Student: The target is the signal recognition particle 19 kDa protein of Haloarcula marismortui: MVENVIWPAALDANRSRSDGRRVSLDLAVENPTVDEIAKAVQQVGYDAVIERDKTYPREYEGRGRVVVKDADDATKSDLLGAVAAYMQALRE

The starting antibody Fv, numbered sequentially along each chain, is: VH: QVQLVQSGAEVKKPGASVKVSCKAFGYTFTNAMIHWVRQAPGQGLEWVGWIYPHTGNTRYAQKFQGRVTMTRDTSISTAYMELSRLRSDDTAVYYCARLDLLSGPYLDSWGQGTMVTVSS VL: DIQMTQSPSSVSASVGDRVTIACQASQYISYNLNWYQQRPGKAPQLLIYKASRLASGVPSRFSGSGSGTDFTLTINSLQPEDFATYYCQQSYDPLSTFGGGTKLEIK

Backbone model:
Amino acid sequence: MVENVIWPAALDANRSRSDGRRVSLDLAVENPTVDEIAKAVQQVGYDAVIERDKTYPREYEGRGRVVVKDADDATKSDLLGAVAAYMQALRE
Amino acid sequence: QVQLVQSGAEVKKPGASVKVSCKAFGYTFTNAMIHWVRQAPGQGLEWVGWIYPHTGNTRYAQKFQGRVTMTRDTSISTAYMELSRLRSDDTAVYYCARLDLLSGPYLDSWGQGTMVTVSS
Amino acid sequence: DIQMTQSPSSVSASVGDRVTIACQASQYISYNLNWYQQRPGKAPQLLIYKASRLASGVPSRFSGSGSGTDFTLTINSLQPEDFATYYCQQSYDPLSTFGGGTKLEIK
């Protein structure tokens, strides 16, 4: 079973696309956390599992990742866009 | 147990403003969103907006932009919805409802509703 | 805004009947579809969340299905207390919306 995984780098305004950002800068947030991502995933309509001990391959310090359950009905791009919209809405 | 208690019924004239309160009990007020939903007599549910008490951020339905303001006072665990420039078609029951961000995207506890009547 | 369309707008049925209510989103909303029951004179109550999950205390005769844009609420073997109005709702977009409602009346 292929699981959808969201790394903080994918949503991070402080990363270039070559460094792992997968959304446009106008959707990104600075220094996203796995706790914020998990809340947004829940709001989008999926279950979220935080894996705090994981490290994104292009980063040397681990920030964890979020596993999105049963999201095989969504493209990664659509999932990330919806999550980003909620993260921005819940921030200042 | 989670409970939302709203202020009492209001009668207003067209052009006035109304401010409805929603006091929260039985949970940490800043951990959940408060949504406002209204229902005109004999009509369906209409989403007005939400406030996130932790930050004070809001989102409003486009229909209410410019006329609604949602605020909160975290010291007394109370959310407010103020609707200005009232019209007769604003006559409705106004509900507050809780959304626990950790549980999911649903309104799991509702206030008793506040009837707002706008008549000349 | 994401438009939510419920059908039918009303249905007449008898105790013991099976009823199916549809809700369609104007765009993709994943599993972010909730159903609420509103009995006359009462505040709405959560019935089903994330398309198919029963809220605490909801009888197993209620079920929900669907994802994406097309969703269904099914009530098997209607009871007298089930005569109420049912609303679907999405919060996939931070701008939430409700369907127009389906009134379930006794025949």

Tutor: Every structure and effect on binding here comes from computation rather than experiment.

Student: The first mutant changes heavy asparagine 57 to lysine, leucine 99 to serine and leucine 102 to glutamine, plus light tyrosine 28 to tryptophan. On the target, Asn57 contacts Ala89 and Glu92, Leu99 grazes Gln43, Leu102 meets Lys39, and Tyr28 hydrogen-bonds to Tyr46 and Asp73. Should we consider this a downgrade?

Tutor: Yes, a large predicted downgrade. No reliable pose emerges to explain it.

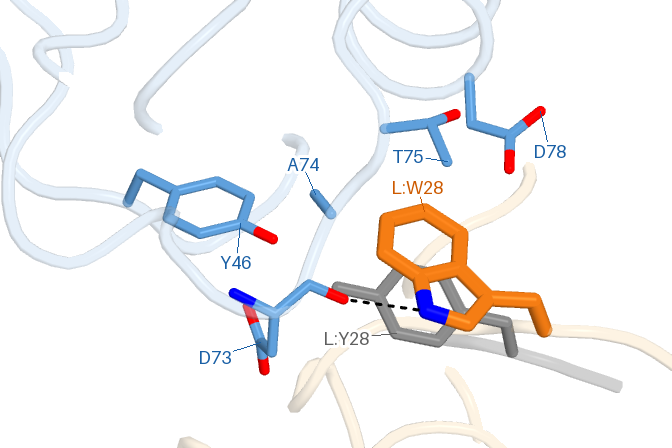
Light tyrosine 28 (gray) to tryptophan (orange), with target Tyr46 and Asp73 (blue). Each close-up shows one of several predicted models, with close polar atoms joined by dashes; some don't hold up in repeat predictions, and the text doesn't count them.

Student: In which direction do heavy leucine 99 to histidine and light tyrosine 28 to phenylalanine, at two of those same sites, push binding?

Tutor: Nowhere much, by prediction, so the start remains the incumbent. Heavy His99 hydrogen-bonds to target Gln43, while light Phe28, lacking a hydroxyl, rests against target Asp73 and Ala74. Gains and losses may cancel.

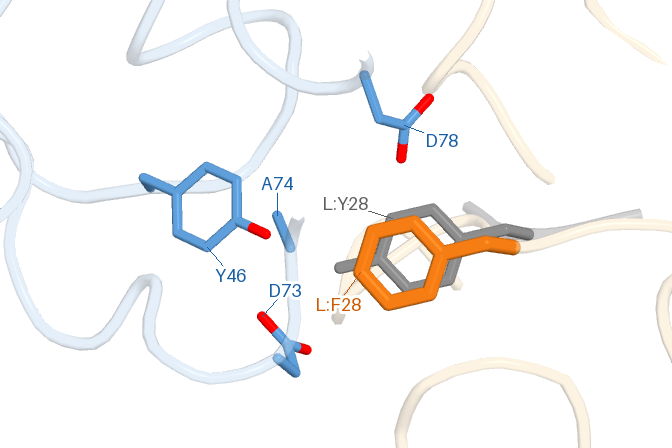
Light tyrosine 28 to phenylalanine, with target Asp73 and Ala74.

Student: Heavy Asn57 and light Asn32 bond to the target backbone at Ala89 and Gln43, respectively. If we change asparagine 57 to glutamate and asparagine 32 to arginine, should we expect improvement?

Tutor: No, expect a steep decline, with no dependable pose. Longer, charged side chains may fit those backbone contacts poorly.

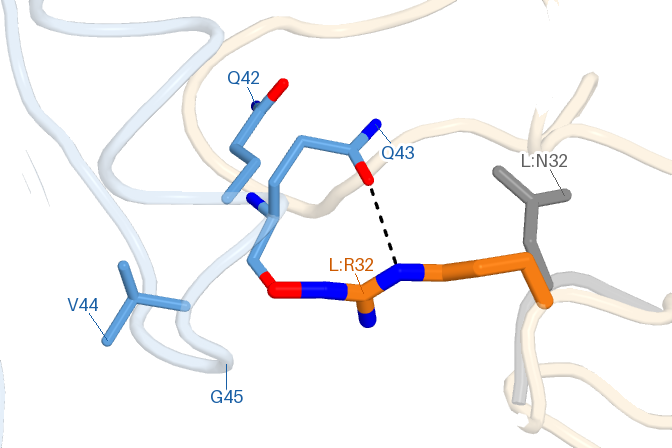
Light asparagine 32 to arginine, old binder overlaid on the new pose, with target Gln43 and Val44.

Student: Heavy His54 has no steady contact, and light Tyr31 leans on target Tyr46. Is binding worse with histidine 54 to glutamate and tyrosine 31 to serine?

Tutor: No, it's predicted to be better, and this becomes the incumbent. Heavy Glu54 has no steady partner either, and light Ser31 only brushes target Asp73. Light Ser30, however, trades its bond to the target backbone for bonds to target Tyr46 and Asp73. Removing the ring may let the loop settle differently, though neither mutation is tested alone.

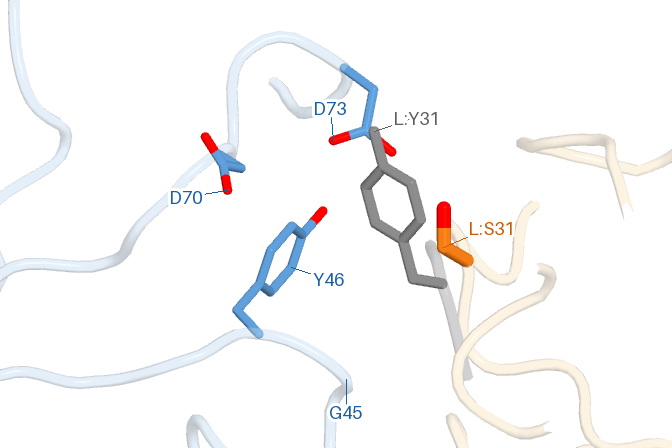
Light tyrosine 31 to serine, with target Tyr46 and Asp73.

Student: Heavy Asn57 now bonds to the backbone of target Ala89 and Glu92, and heavy Leu102 still meets target Lys39. How would asparagine 57 to arginine and leucine 102 to arginine change engagement?

Tutor: They greatly weaken modelled engagement, leaving the pose uncertain. A positive charge near that lysine may be unwelcome.

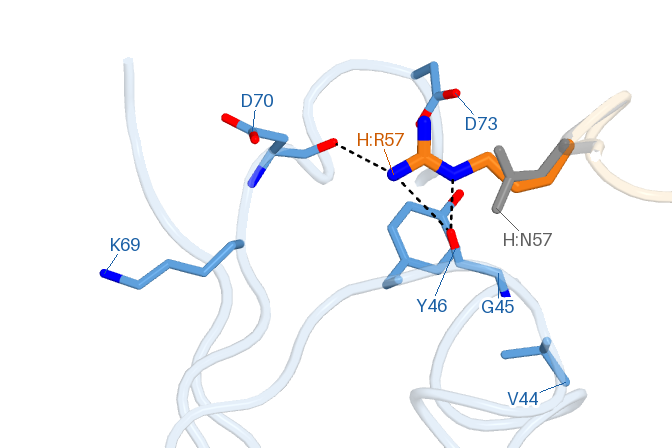
Heavy asparagine 57 to arginine, old binder overlaid on the new pose, with target Tyr46 and Asp70.

Student: Light Asn32 bonds to the backbone of target Gln43 and Val44, and light Arg53 pairs with target Asp47. True or false: asparagine 32 to tryptophan with arginine 53 to asparagine boosts affinity.

Tutor: False; predicted affinity drops sharply, without a trustworthy pose. Losing the salt bridge or adding so large a ring could be responsible.

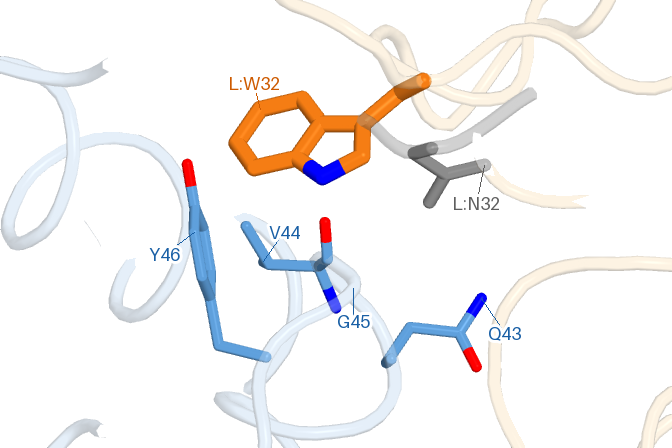
Light asparagine 32 to tryptophan, with target Gln43 and Val44.

Student: The backbone of heavy Gly104 bonds to target Gln43, and light Ser30 to target Tyr46 and Asp73. Is glycine 104 to isoleucine with serine 30 to aspartate a downgrade?

Tutor: Yes, a severe one in the prediction, with no settled pose. Isoleucine may crowd the loop, and aspartate may repel target Asp73.

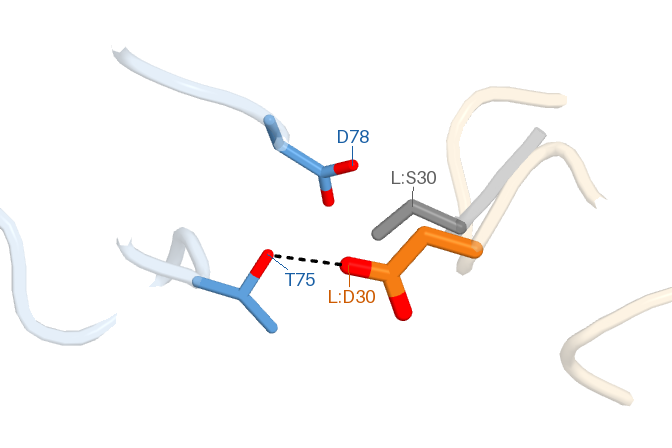
Light serine 30 to aspartate, old binder overlaid on the new pose, with target Thr75 and Asp78.

Student: Heavy Pro105 lies against target Gln43 and Gly45, and light Asn32 retains its backbone bonds. Which way do proline 105 to alanine and asparagine 32 to serine push binding?

Tutor: Slightly upward, as computed, and both are kept. Heavy Ala105 still touches target Gln43, light Ser32 bonds to that glutamine's backbone, and light Ser30 switches back to the backbone of target Val44. Smaller side chains may ease the fit.

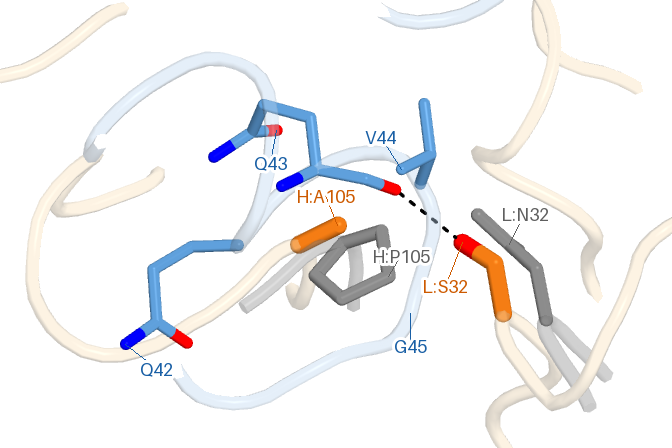
Light asparagine 32 to serine and heavy proline 105 to alanine, with target Gln43 and Val44.

Student: Heavy Met33 grazes target Leu90, and heavy Asn57 holds the target backbone nearby. Should we expect improvement from methionine 33 to leucine and asparagine 57 to valine?

Tutor: No, expect a large decline and an unresolved pose. Valine's side chain cannot hydrogen-bond, which may matter in this setting.

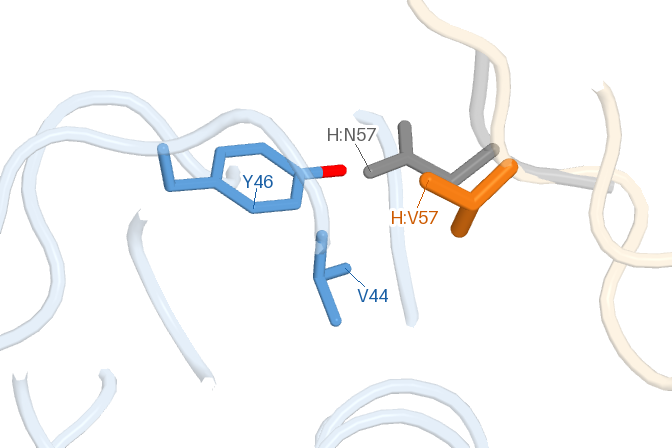
Heavy asparagine 57 to valine, old binder overlaid on the new pose, with target Val44 and Tyr46.

Student: Suppose we repeat both mutations, adding heavy isoleucine 34 to valine and light serine 32 to phenylalanine. Ile34 has no steady contact, while Ser32 touches target Gln43 and Val44. Is this mutant worse than the incumbent?

Tutor: No, it's predicted to be better, and all four mutations carry forward. The pose shifts. Light Phe32 nestles against target Val44, Tyr46 and Ala82, a hydrophobic patch suited to a ring. Heavy Leu33 meets target Gln43, heavy Val57 meets target Leu90 and Glu92, and heavy Glu54 gains a salt bridge to target Lys39. The phenylalanine plausibly rescues the earlier pair, but heavy Val34 may contribute.

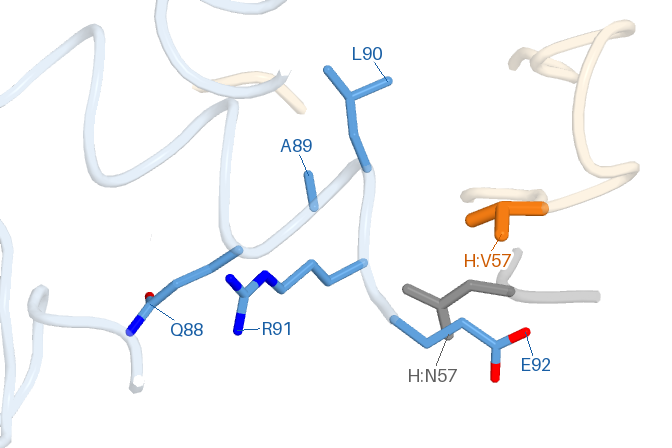
Heavy asparagine 57 to valine, with target Leu90 and Glu92.

Student: Heavy Leu33 and Leu99 both rest on target Gln43. How would leucine 33 to phenylalanine and leucine 99 to asparagine change engagement?

Tutor: Modelled engagement is about unchanged, so the incumbent stays. Heavy Phe33 reaches target Tyr86 and Leu90 and adds a backbone bond to target Gln43. But heavy Asn99 hardly reaches that glutamine, and heavy Trp50 loses target Leu90, perhaps offsetting the gain.

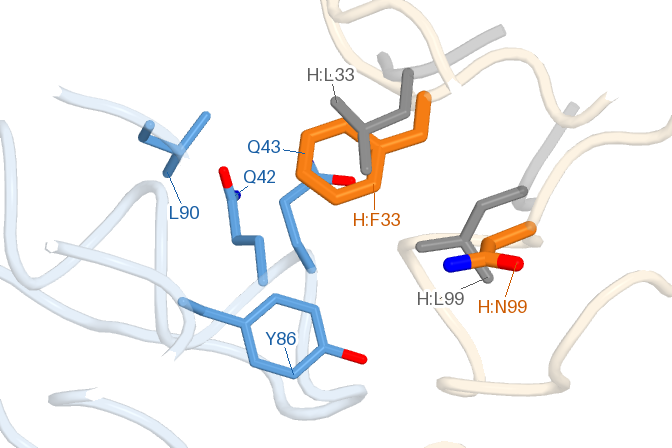
Heavy leucine 33 to phenylalanine and leucine 99 to asparagine, with target Gln43, Tyr86 and Leu90.

Student: Heavy Arg59 bonds to the backbone of target Gln88 and Ala89, and light Pro94 sits against target Ala85, Tyr86 and Ala89. True or false: arginine 59 to tyrosine with proline 94 to valine raises affinity.

Tutor: False; computed affinity falls a long way, with no convincing pose. Arginine's hydrogen bonds or proline's rigidity may be needed along this helix.

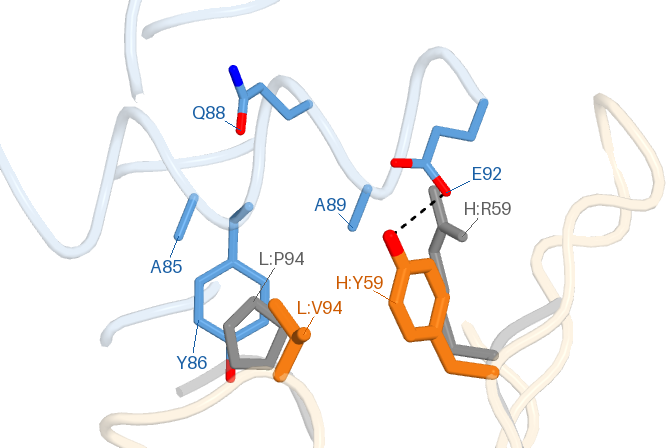
Heavy arginine 59 to tyrosine and light proline 94 to valine, with target Tyr86 and Ala89.

Student: At those same sites, take heavy arginine 59 to leucine and light proline 94 to phenylalanine, plus heavy tryptophan 50 to phenylalanine and glycine 104 to tyrosine. Trp50 covers target Ala89 and Leu90, and Gly104 skims target Gly45. Is this a downgrade?

Tutor: Yes, a major predicted downgrade. No pose is reliable, so disrupted packing against the helix is only a guess.

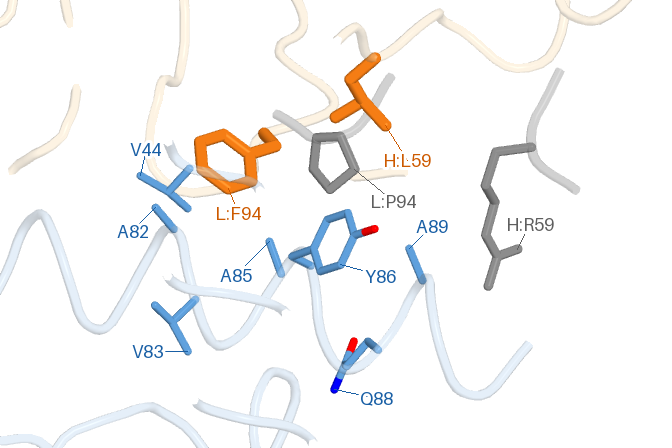
Light proline 94 to phenylalanine and heavy arginine 59 to leucine, with target Ala85, Tyr86 and Ala89.

Student: Heavy Leu33 touches target Gln43, and light Phe32 covers the hydrophobic patch. Where do leucine 33 to methionine and phenylalanine 32 to isoleucine push binding?

Tutor: Far downward in the prediction, with no clear pose. Isoleucine may not span the patch as the ring does, though methionine could share the blame.

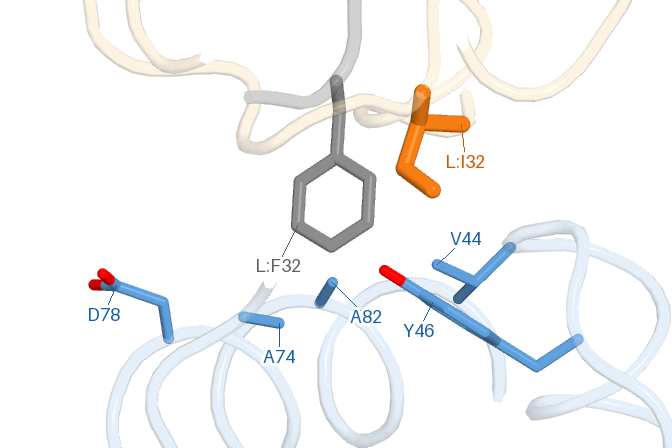
Light phenylalanine 32 to isoleucine, with target Val44, Tyr46 and Ala82.

Student: Which design comes out best?

Tutor: The mutant that introduces light Phe32, predicted to bind far better than the start. It carries heavy Leu33, Val34, Glu54, Val57 and Ala105, with light Ser31 and Phe32: VH: QVQLVQSGAEVKKPGASVKVSCKAFGYTFTNALVHWVRQAPGQGLEWVGWIYPETGVTRYAQKFQGRVTMTRDTSISTAYMELSRLRSDDTAVYYCARLDLLSGAYLDSWGQGTMVTVSS VL: DIQMTQSPSSVSASVGDRVTIACQASQYISSFLNWYQQRPGKAPQLLIYKASRLASGVPSRFSGSGSGTDFTLTINSLQPEDFATYYCQQSYDPLSTFGGGTKLEIK

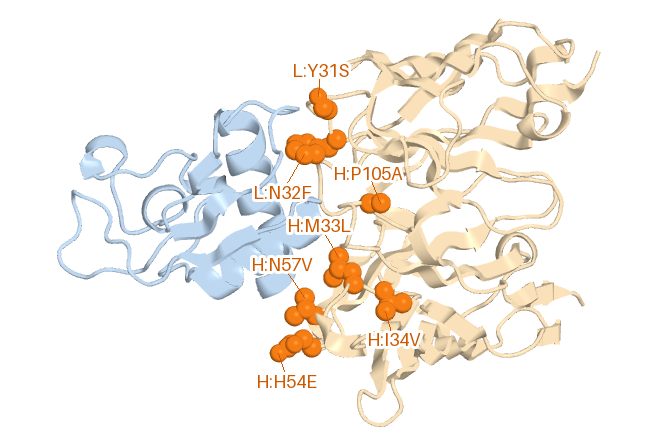
The final complex, target pale blue and binder pale orange, with mutated side chains as orange spheres.

Student: What does this target want from a binder?

Tutor: The predictions favor hydrophobic packing flanked by complementary charges. That means phenylalanine at light 32 against target Val44, Tyr46 and Ala82, and heavy Trp50, Tyr52 and Val57 with light Pro94 along the target helix from Ala85 to Leu90, whose backbone heavy Arg59 hydrogen-bonds. An acid at heavy 54 suits target Lys39, a base at light 53 suits target Asp72 and Asp73, and serines at light 30 and 31 offer small, neutral hydrogen-bonding partners.

They disfavor combinations with charge at heavy 57, an acid at light 30, bulk at heavy 104, or both heavy Arg59 and light Pro94 replaced. No mutation is tested alone, so each preference may depend on its neighbors.